The target is a YokE-like PH domain-containing protein from Leptospira.

Target sequence: MNHSIEESARKRIEREAKSLIKYGYGTVCSEKENELGLCLFHYKQKDKSLYLRTRGLEWGSEKVFFKEIEKVGFASLKEITLLGAKAARKEMDIELSMQNGNRIKLTFPFPVFSILATLLHQLAELSKSSPENHK

Starting nanobody, numbered sequentially along the chain: QVQLQESGGGLVQAGGSLRLSCAASGYPFSLLLFGWYRQAPGKEREFVAAIDLGSDTTYADSVKGRFTISRDNAKNTVYLQMNSLKPEDTAVYYCAAFRLGLRLRDYWGQGTQVTVSS

Here is the predicted structure of the unmutated complex.
Amino acid sequence: MNHSIEESARKRIEREAKSLIKYGYGTVCSEKENELGLCLFHYKQKDKSLYLRTRGLEWGSEKVFFKEIEKVGFASLKEITLLGAKAARKEMDIELSMQNGNRIKLTFPFPVFSILATLLHQLAELSKSSPENHK
Amino acid sequence: QVQLQESGGGLVQAGGSLRLSCAASGYPFSLLLFGWYRQAPGKEREFVAAIDLGSDTTYADSVKGRFTISRDNAKNTVYLQMNSLKPEDTAVYYCAAFRLGLRLRDYWGQGTQVTVSS
């Protein structure tokens, strides 16, 4: 991910993180920078933490670079379209299909699921729009 | 906000095919989920098909194998290809869009009539 793409990703993540924090989900991240970049957002669910960083995310022990995401999937698509507002009472799954063929499932309350699924879709698409999406 | 316009409905003989289109505007198309629904006279509106941001799809059992939902992000359009049509498929077909956020928001078209003659 080049600097221009990474800066665009940072702005999008910071905007969505502010929204989630205002709604009562998660906090600004204080963790040190690592290979996935600056930490921007932390959300703890029971024994597992989500960290959103400038180049990727951590979910429990899983580390995921945005540039390695092939596709973001929704296991609950039919439920979302049938339940409407009732879907907001449920935990929902995001399924990441990785470029190496692996699949990673993340499960969140609807507001976190909804914001994160959209954000990850955008970040994966942003990474694909650059012929120089390395690093 | 999101505005949806269906087209492509009409009269067709059983066994025939139709392709419905739904043009969307007023919000970034690639950030919307879409669904097709139908309502026959005297019946409740029922789910037909849906497509997510990554183009994964799901279908009602009654249309699996005959209908295909697809999206073209470059044309801001969602399609429903309907093959092997039956008189039971006769209904007004509605396009719906779903905007994810802290709350789910839905938007609906005015519908297009599909009539399958025996």

All structures and binding effects described here are computed, and confirming them would take experiments.

The Leu31Met/Leu33Asn design is predicted to bind far worse than the starting nanobody. These CDR1 leucines normally lie against the target, Leu31 on Gln122 and Leu33 on Phe74 and Leu77, but the mutant cannot be placed reliably. Polar asparagine may suit that hydrophobic patch poorly, although the two mutations cannot be judged separately. The starting nanobody remains the parent sequence.

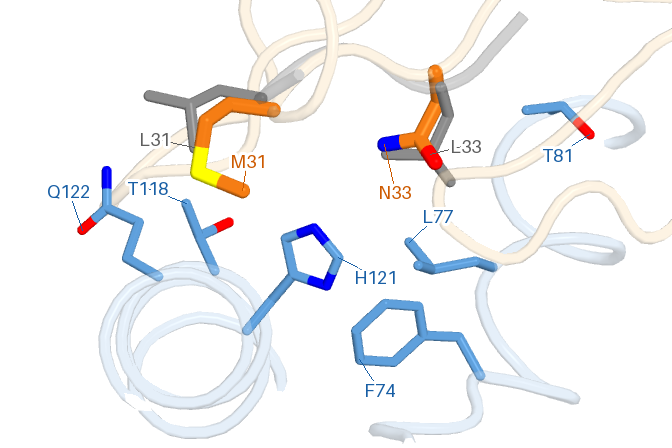
Leu31Met and Leu33Asn near target Phe74, Leu77 and Gln122, with old side chains in gray, new ones in orange and target residues in blue. Here and below, any dashes link polar atoms that lie close in one sampled model; the discussion ignores those that don't recur across predictions.

The Ile51Tyr design is expected to bind worse than the parent sequence and is discarded. Either side chain at this CDR2 position only grazes target Leu77. Elsewhere, binder Leu102 gains target Ile115, while binder Thr58 and Leu104 lose target Leu77 and Gly84, respectively. The bulky ring may therefore act indirectly, by disturbing the nanobody around it.

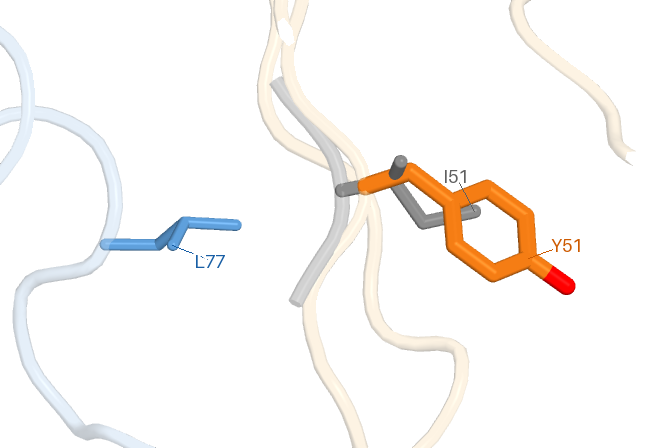
Ile51Tyr beside target Leu77.

By the model's reckoning, Gly101Gln binds about as well as the parent sequence. In CDR3, Gly101 makes a backbone hydrogen bond to target Ser114. Glutamine gives this up and rests against target Ile115, as neighboring Leu102 now also does. The exchange appears to be even, and glycine stays.

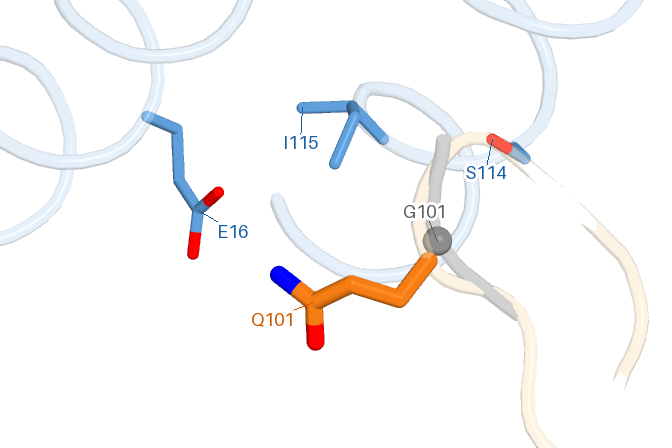
Gly101Gln with target Glu16, Ser114 and Ile115.

With Leu53Trp, predicted binding improves. The CDR2 leucine contacts target Phe74 and His121; tryptophan keeps both and extends to Val72, Ala117 and Thr118, while binder Leu102 picks up target Ile115. The broad indole ring plausibly fills a site between strand and helix that leucine only partly covers. This design becomes the parent sequence.

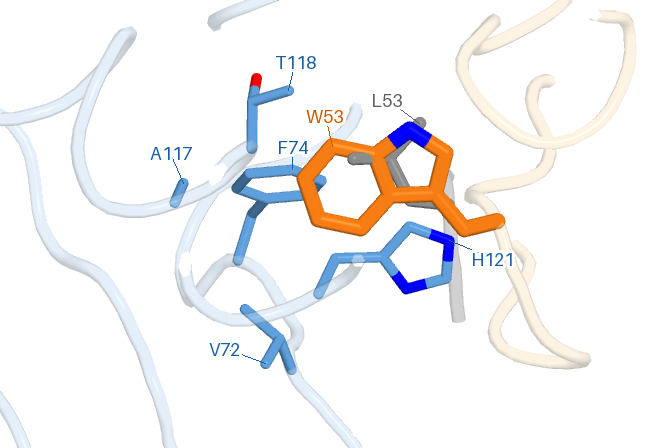
Leu53Trp among target Val72, Phe74, Ala117, Thr118 and His121.

The Ile51Val/Thr58Met design brings neither gain nor loss in predicted binding and is not kept. In CDR2, valine remains marginal to target Leu77, and methionine covers target Leu77 and Lys78 as threonine does. Binder Leu33 and Phe98 gain target Ile80, but framework Tyr37 loses a hydrogen bond to target Thr81 and framework Phe47 loses target Lys78. These shifts may offset one another.

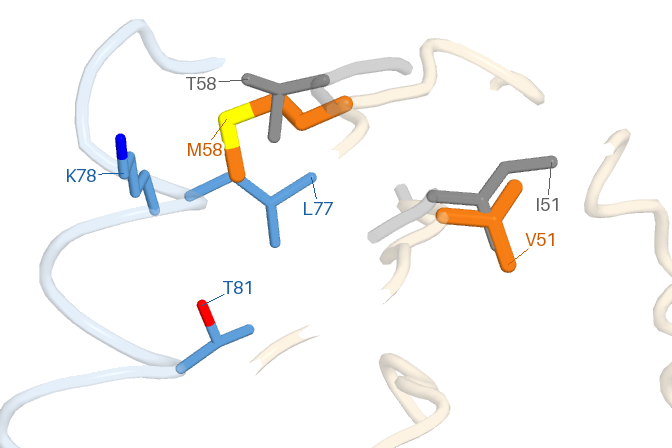
Thr58Met and Ile51Val with target Leu77, Lys78 and Thr81.

For Asp106Glu, computed binding is essentially unaffected. The CDR3 aspartate has no persistent contact, whereas the longer glutamate reaches target Gly84 and hydrogen bonds to the backbone of Ala85. Binder Leu100 also gains target Phe110, but binder Tyr37 loses a hydrogen bond to target Thr81. Added contacts need not yield a net benefit, and the mutation is left out.

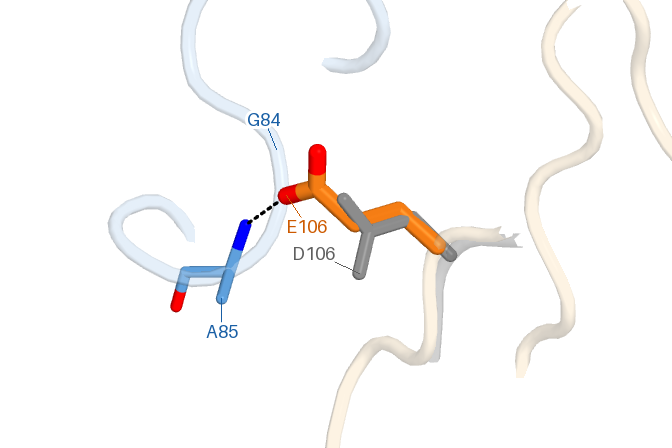
Asp106Glu beside target Gly84 and Ala85.

The model reports little change in binding for Ala50Thr. Both side chains at this CDR2 position touch target Leu77. Binder Leu33 gains contact with that leucine as binder Asp52 and Thr58 lose it, and binder Tyr37 loses its hydrogen bond to the target Thr81 backbone. Threonine seems only to redistribute contacts, so alanine stays.

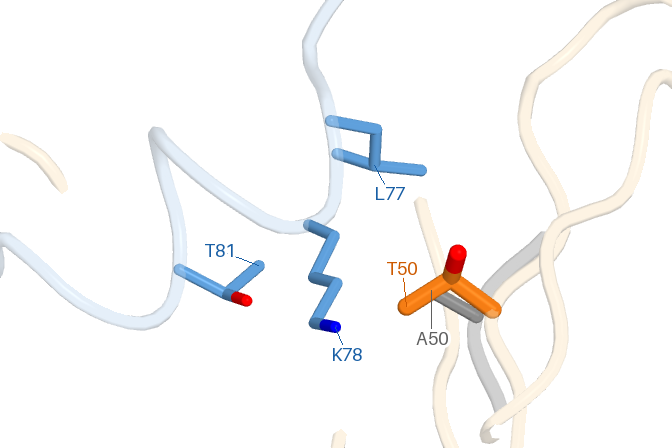
Ala50Thr with target Leu77, Lys78 and Thr81.

The Asp52Asn/Trp53Ser design is predicted to bind far worse than the parent sequence and is rejected. In the parent's CDR2, Asp52 lies against target Phe74 and Leu77, and Trp53 spans the site from target Val72 to His121. The mutant yields no dependable bound structure. Removal of the large ring is a likely cause, but this pair does not separate it from the loss of charge.

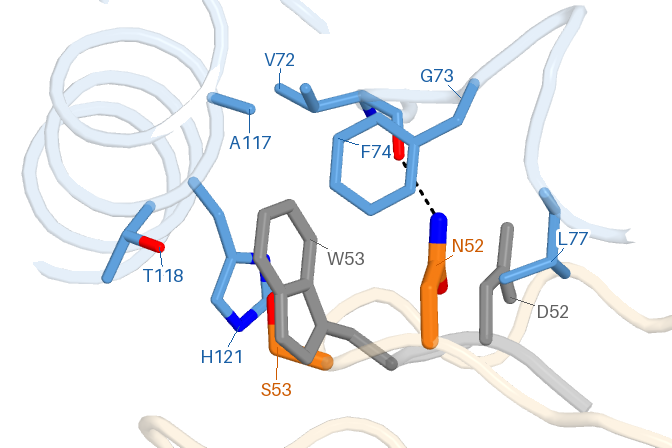
Trp53Ser and Asp52Asn near target Val72, Phe74, Leu77, Thr118 and His121.

In the model, Leu33Gly is a much weaker binder than the parent sequence. The CDR1 leucine contacts target Phe74, while glycine makes no lasting contact. Binder Ser30 also loses a backbone hydrogen bond to target His121, and binder Thr58 loses target Leu77. Deleting the side chain probably leaves a gap over the hydrophobic patch and may loosen the loop. Leucine is retained.

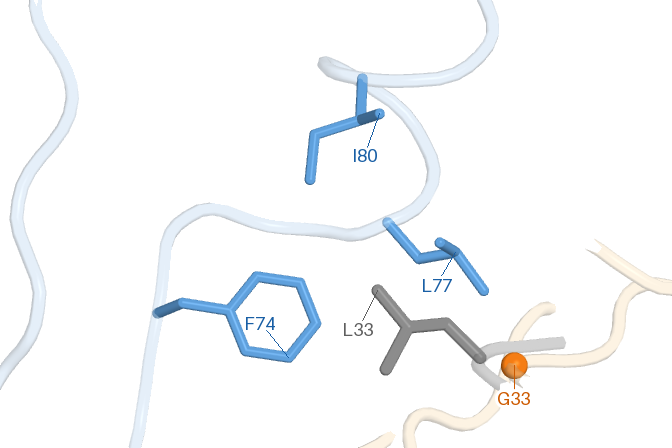
Leu33Gly with target Phe74, Leu77 and Ile80.

With Leu33Tyr, predicted binding gets worse. Tyrosine keeps the leucine's contact with target Phe74 and adds Leu77, Ile80 and Thr81. However, binder Tyr37 loses a hydrogen bond to target Thr81, and binder Leu100 loses target Phe74. The ring may crowd its neighbors, which, with the glycine result, suggests a preference for a medium-sized hydrophobic side chain. The parent sequence is unchanged.

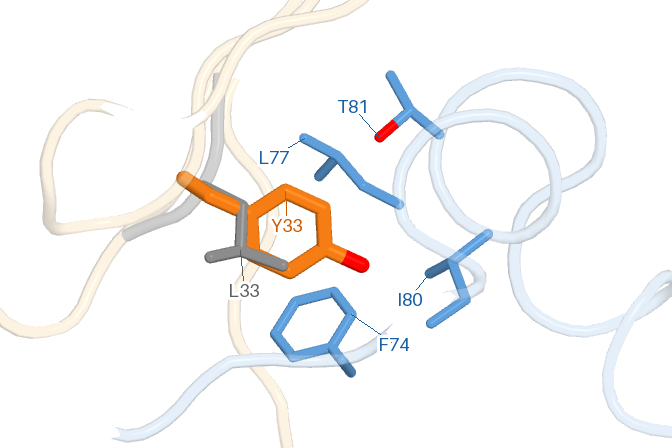
Leu33Tyr among target Phe74, Leu77, Ile80 and Thr81.

The Leu102Met/Leu104Arg design is predicted to bind better and becomes the parent sequence. In CDR3, methionine keeps the leucine's contacts with target Tyr23 and Ile115 and adds Leu20 and Pro111. Arginine still lies against target Phe110 but trades nonpolar contact with Ile80 and Gly84 for hydrogen bonds to the backbone of Ile80 and Leu82. Flexible methionine may fit the nonpolar surface better, and arginine suits exposed carbonyls at a helix end, but neither can be credited alone. Among other shifts, binder Asp52 gains a salt bridge to target Lys71, and binder Tyr37 loses a hydrogen bond to target Thr81.

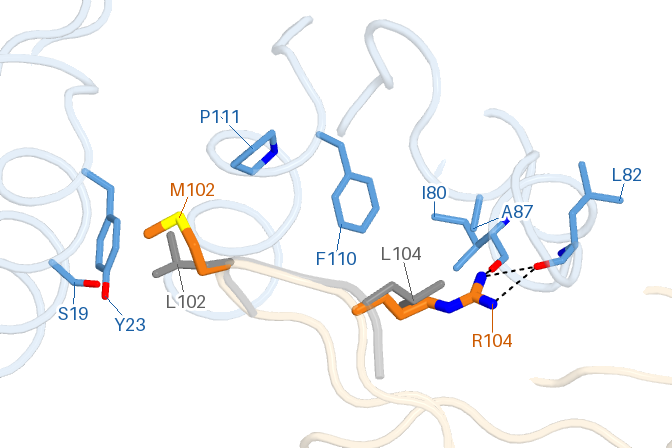
Leu102Met and Leu104Arg near target Tyr23, Ile80, Leu82, Phe110 and Pro111.

For Trp53Ser alone, computed binding suffers severely. Tryptophan contacts target Val72, Phe74, Ala117, Thr118 and His121, and with serine the model finds no credible binding arrangement. A small polar side chain presumably leaves this site empty, which could also suffice to explain the Asp52Asn/Trp53Ser result. Tryptophan stays.

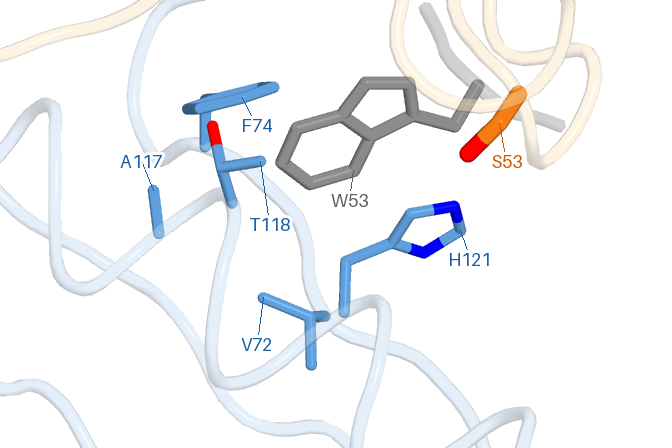
Trp53Ser, laid onto the earlier design's pose, with target Val72, Phe74, Ala117, Thr118 and His121.

The model gives strongly impaired binding for Asp52His/Thr57Phe, and this CDR2 pair is dropped. Histidine forfeits the aspartate's salt bridge to target Lys71 and its contact with Leu77, instead lying against Gly73 and Phe74 and hydrogen bonding to the Val72 backbone. Position 57 only skims target Leu77 with either residue. Binder Trp53 loses target Val72 but gains a hydrogen bond to His121. The larger side chains may distort the loop, though their individual roles are unresolved.

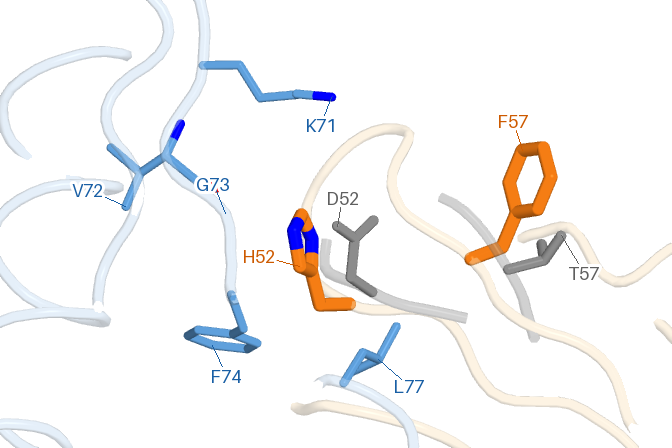
Asp52His and Thr57Phe with target Lys71, Val72, Gly73, Phe74 and Leu77.

The Gly54Asn design is expected to bind better and becomes the parent sequence. The CDR2 glycine has no stable contact, whereas asparagine lies against target Lys71 and hydrogen bonds to the Val72 backbone. Binder Trp53 exchanges its packing against that valine for a hydrogen bond to the same backbone. These bonds to the target strand appear to outweigh the loss of the salt bridge between binder Asp52 and target Lys71.

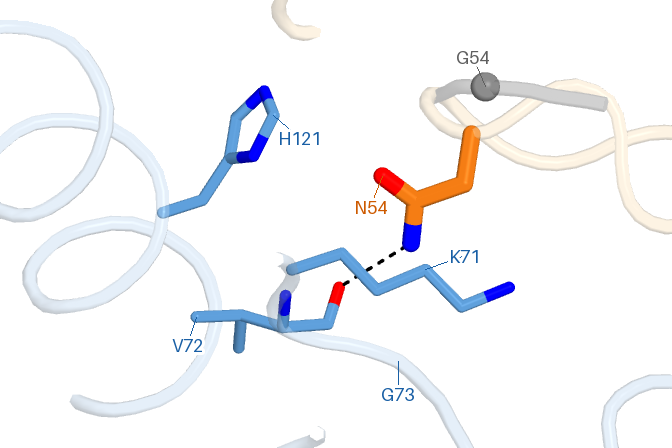
Gly54Asn with target Lys71, Val72, Gly73 and His121.

By the model's estimate, Leu100Val/Met102Leu binds far more weakly than the parent sequence and is discarded. In CDR3, valine keeps target Ser114 but no longer reaches Phe74. Restoring Leu102 preserves contact with target Tyr23 and Ile115 but gives up Leu20, and binder Tyr37 loses target Leu83. Both new side chains have less reach, which may matter here, although their contributions cannot be separated.

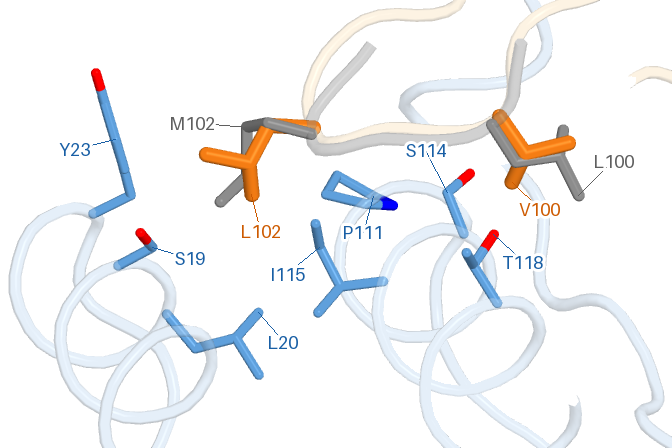
Met102Leu and Leu100Val near target Leu20, Tyr23, Ser114 and Ile115.

With Leu100Arg/Asp106Gly, predicted binding gets better, and both CDR3 mutations enter the parent sequence. Arginine replaces the leucine's contacts with target Phe74 and Ser114 with a salt bridge to Glu16 and packing against Ile115 and Thr118. Neither residue at position 106 engages the target steadily. Binder Tyr37 regains a hydrogen bond to target Thr81, while binder Arg104 loses its bond to the target Ile80 backbone. The salt bridge is an appealing explanation, but removing the aspartate may also contribute.

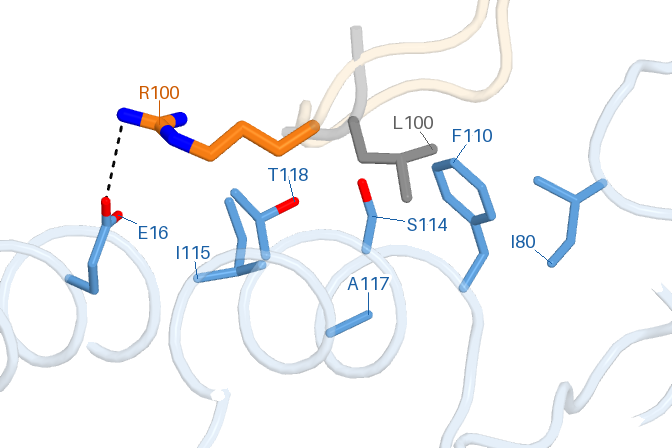
Leu100Arg near target Glu16, Ser114, Ile115 and Thr118.

The Asp52Ser/Phe98Tyr design is predicted to bind far worse and is dropped. In CDR2, serine touches target Phe74 and Leu77 just as aspartate does. In CDR3, phenylalanine only brushes target Ile80, whereas tyrosine lies against Ile80 and Phe110. Binder Trp53 loses its hydrogen bond to the target Val72 backbone, and binder Met102 trades target Ser19 for Tyr25. These modest changes do not readily explain so large a decline.

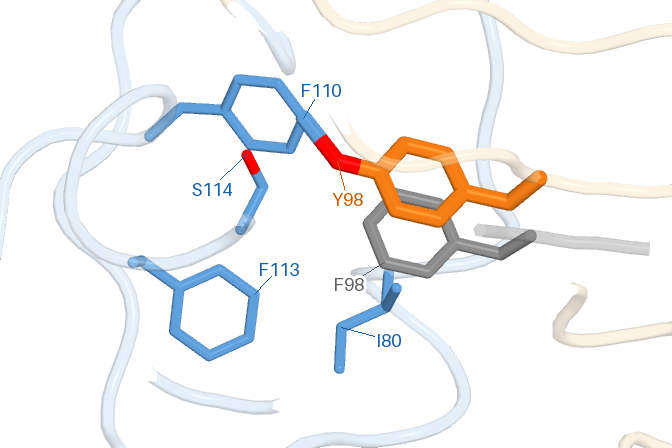
Phe98Tyr with target Ile80, Phe110, Phe113 and Ser114.

The best design overall carries Leu53Trp, Gly54Asn, Leu100Arg, Leu102Met, Leu104Arg and Asp106Gly. It is predicted to bind far better than the starting nanobody, and its interface is modelled with confidence.

Final sequence: QVQLQESGGGLVQAGGSLRLSCAASGYPFSLLLFGWYRQAPGKEREFVAAIDWNSDTTYADSVKGRFTISRDNAKNTVYLQMNSLKPEDTAVYYCAAFRRGMRRRGYWGQGTQVTVSS

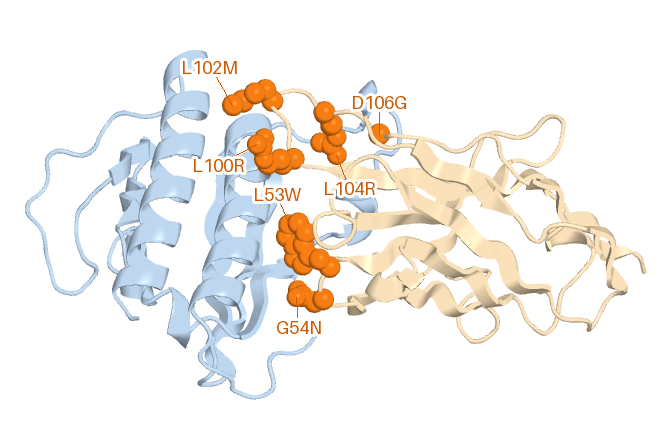
The whole final complex, with the target in pale blue, the binder in pale orange and side chains that differ from the start as orange spheres.

For this target, the predictions favor well-fitted hydrophobic side chains around Phe74, supported by polar contacts nearby. The clearest preferences are a large aromatic residue at binder position 53, between target Phe74 and the helix bearing Thr118 and His121, and leucine at binder position 33, against target Phe74 and Ile80. Asparagine at binder position 54 adds a hydrogen bond to the target Val72 backbone. Binder Asp56 pairs with target Lys71, and framework Tyr37 hydrogen bonds to target Thr81, though neither is tested by mutation.

In CDR3, the predictions favor long side chains, on evidence from paired mutations only. Binder Arg100 reaches target Glu16, binder Met102 covers target Leu20, Tyr23 and Ile115, and binder Arg104 combines packing on target Phe110 with a hydrogen bond to the target backbone, at Glu79 in the best design.

The predictions argue against serine at binder position 53, glycine or tyrosine at 33, tyrosine at 51, and shortening 100 and 102 together. Binder Asp52 is prudent to keep, since every design replacing it fares far worse in the model, although each also carries another mutation. The substitutions tried at binder positions 50, 58 and 101, like glutamate at 106, offer no computed gain.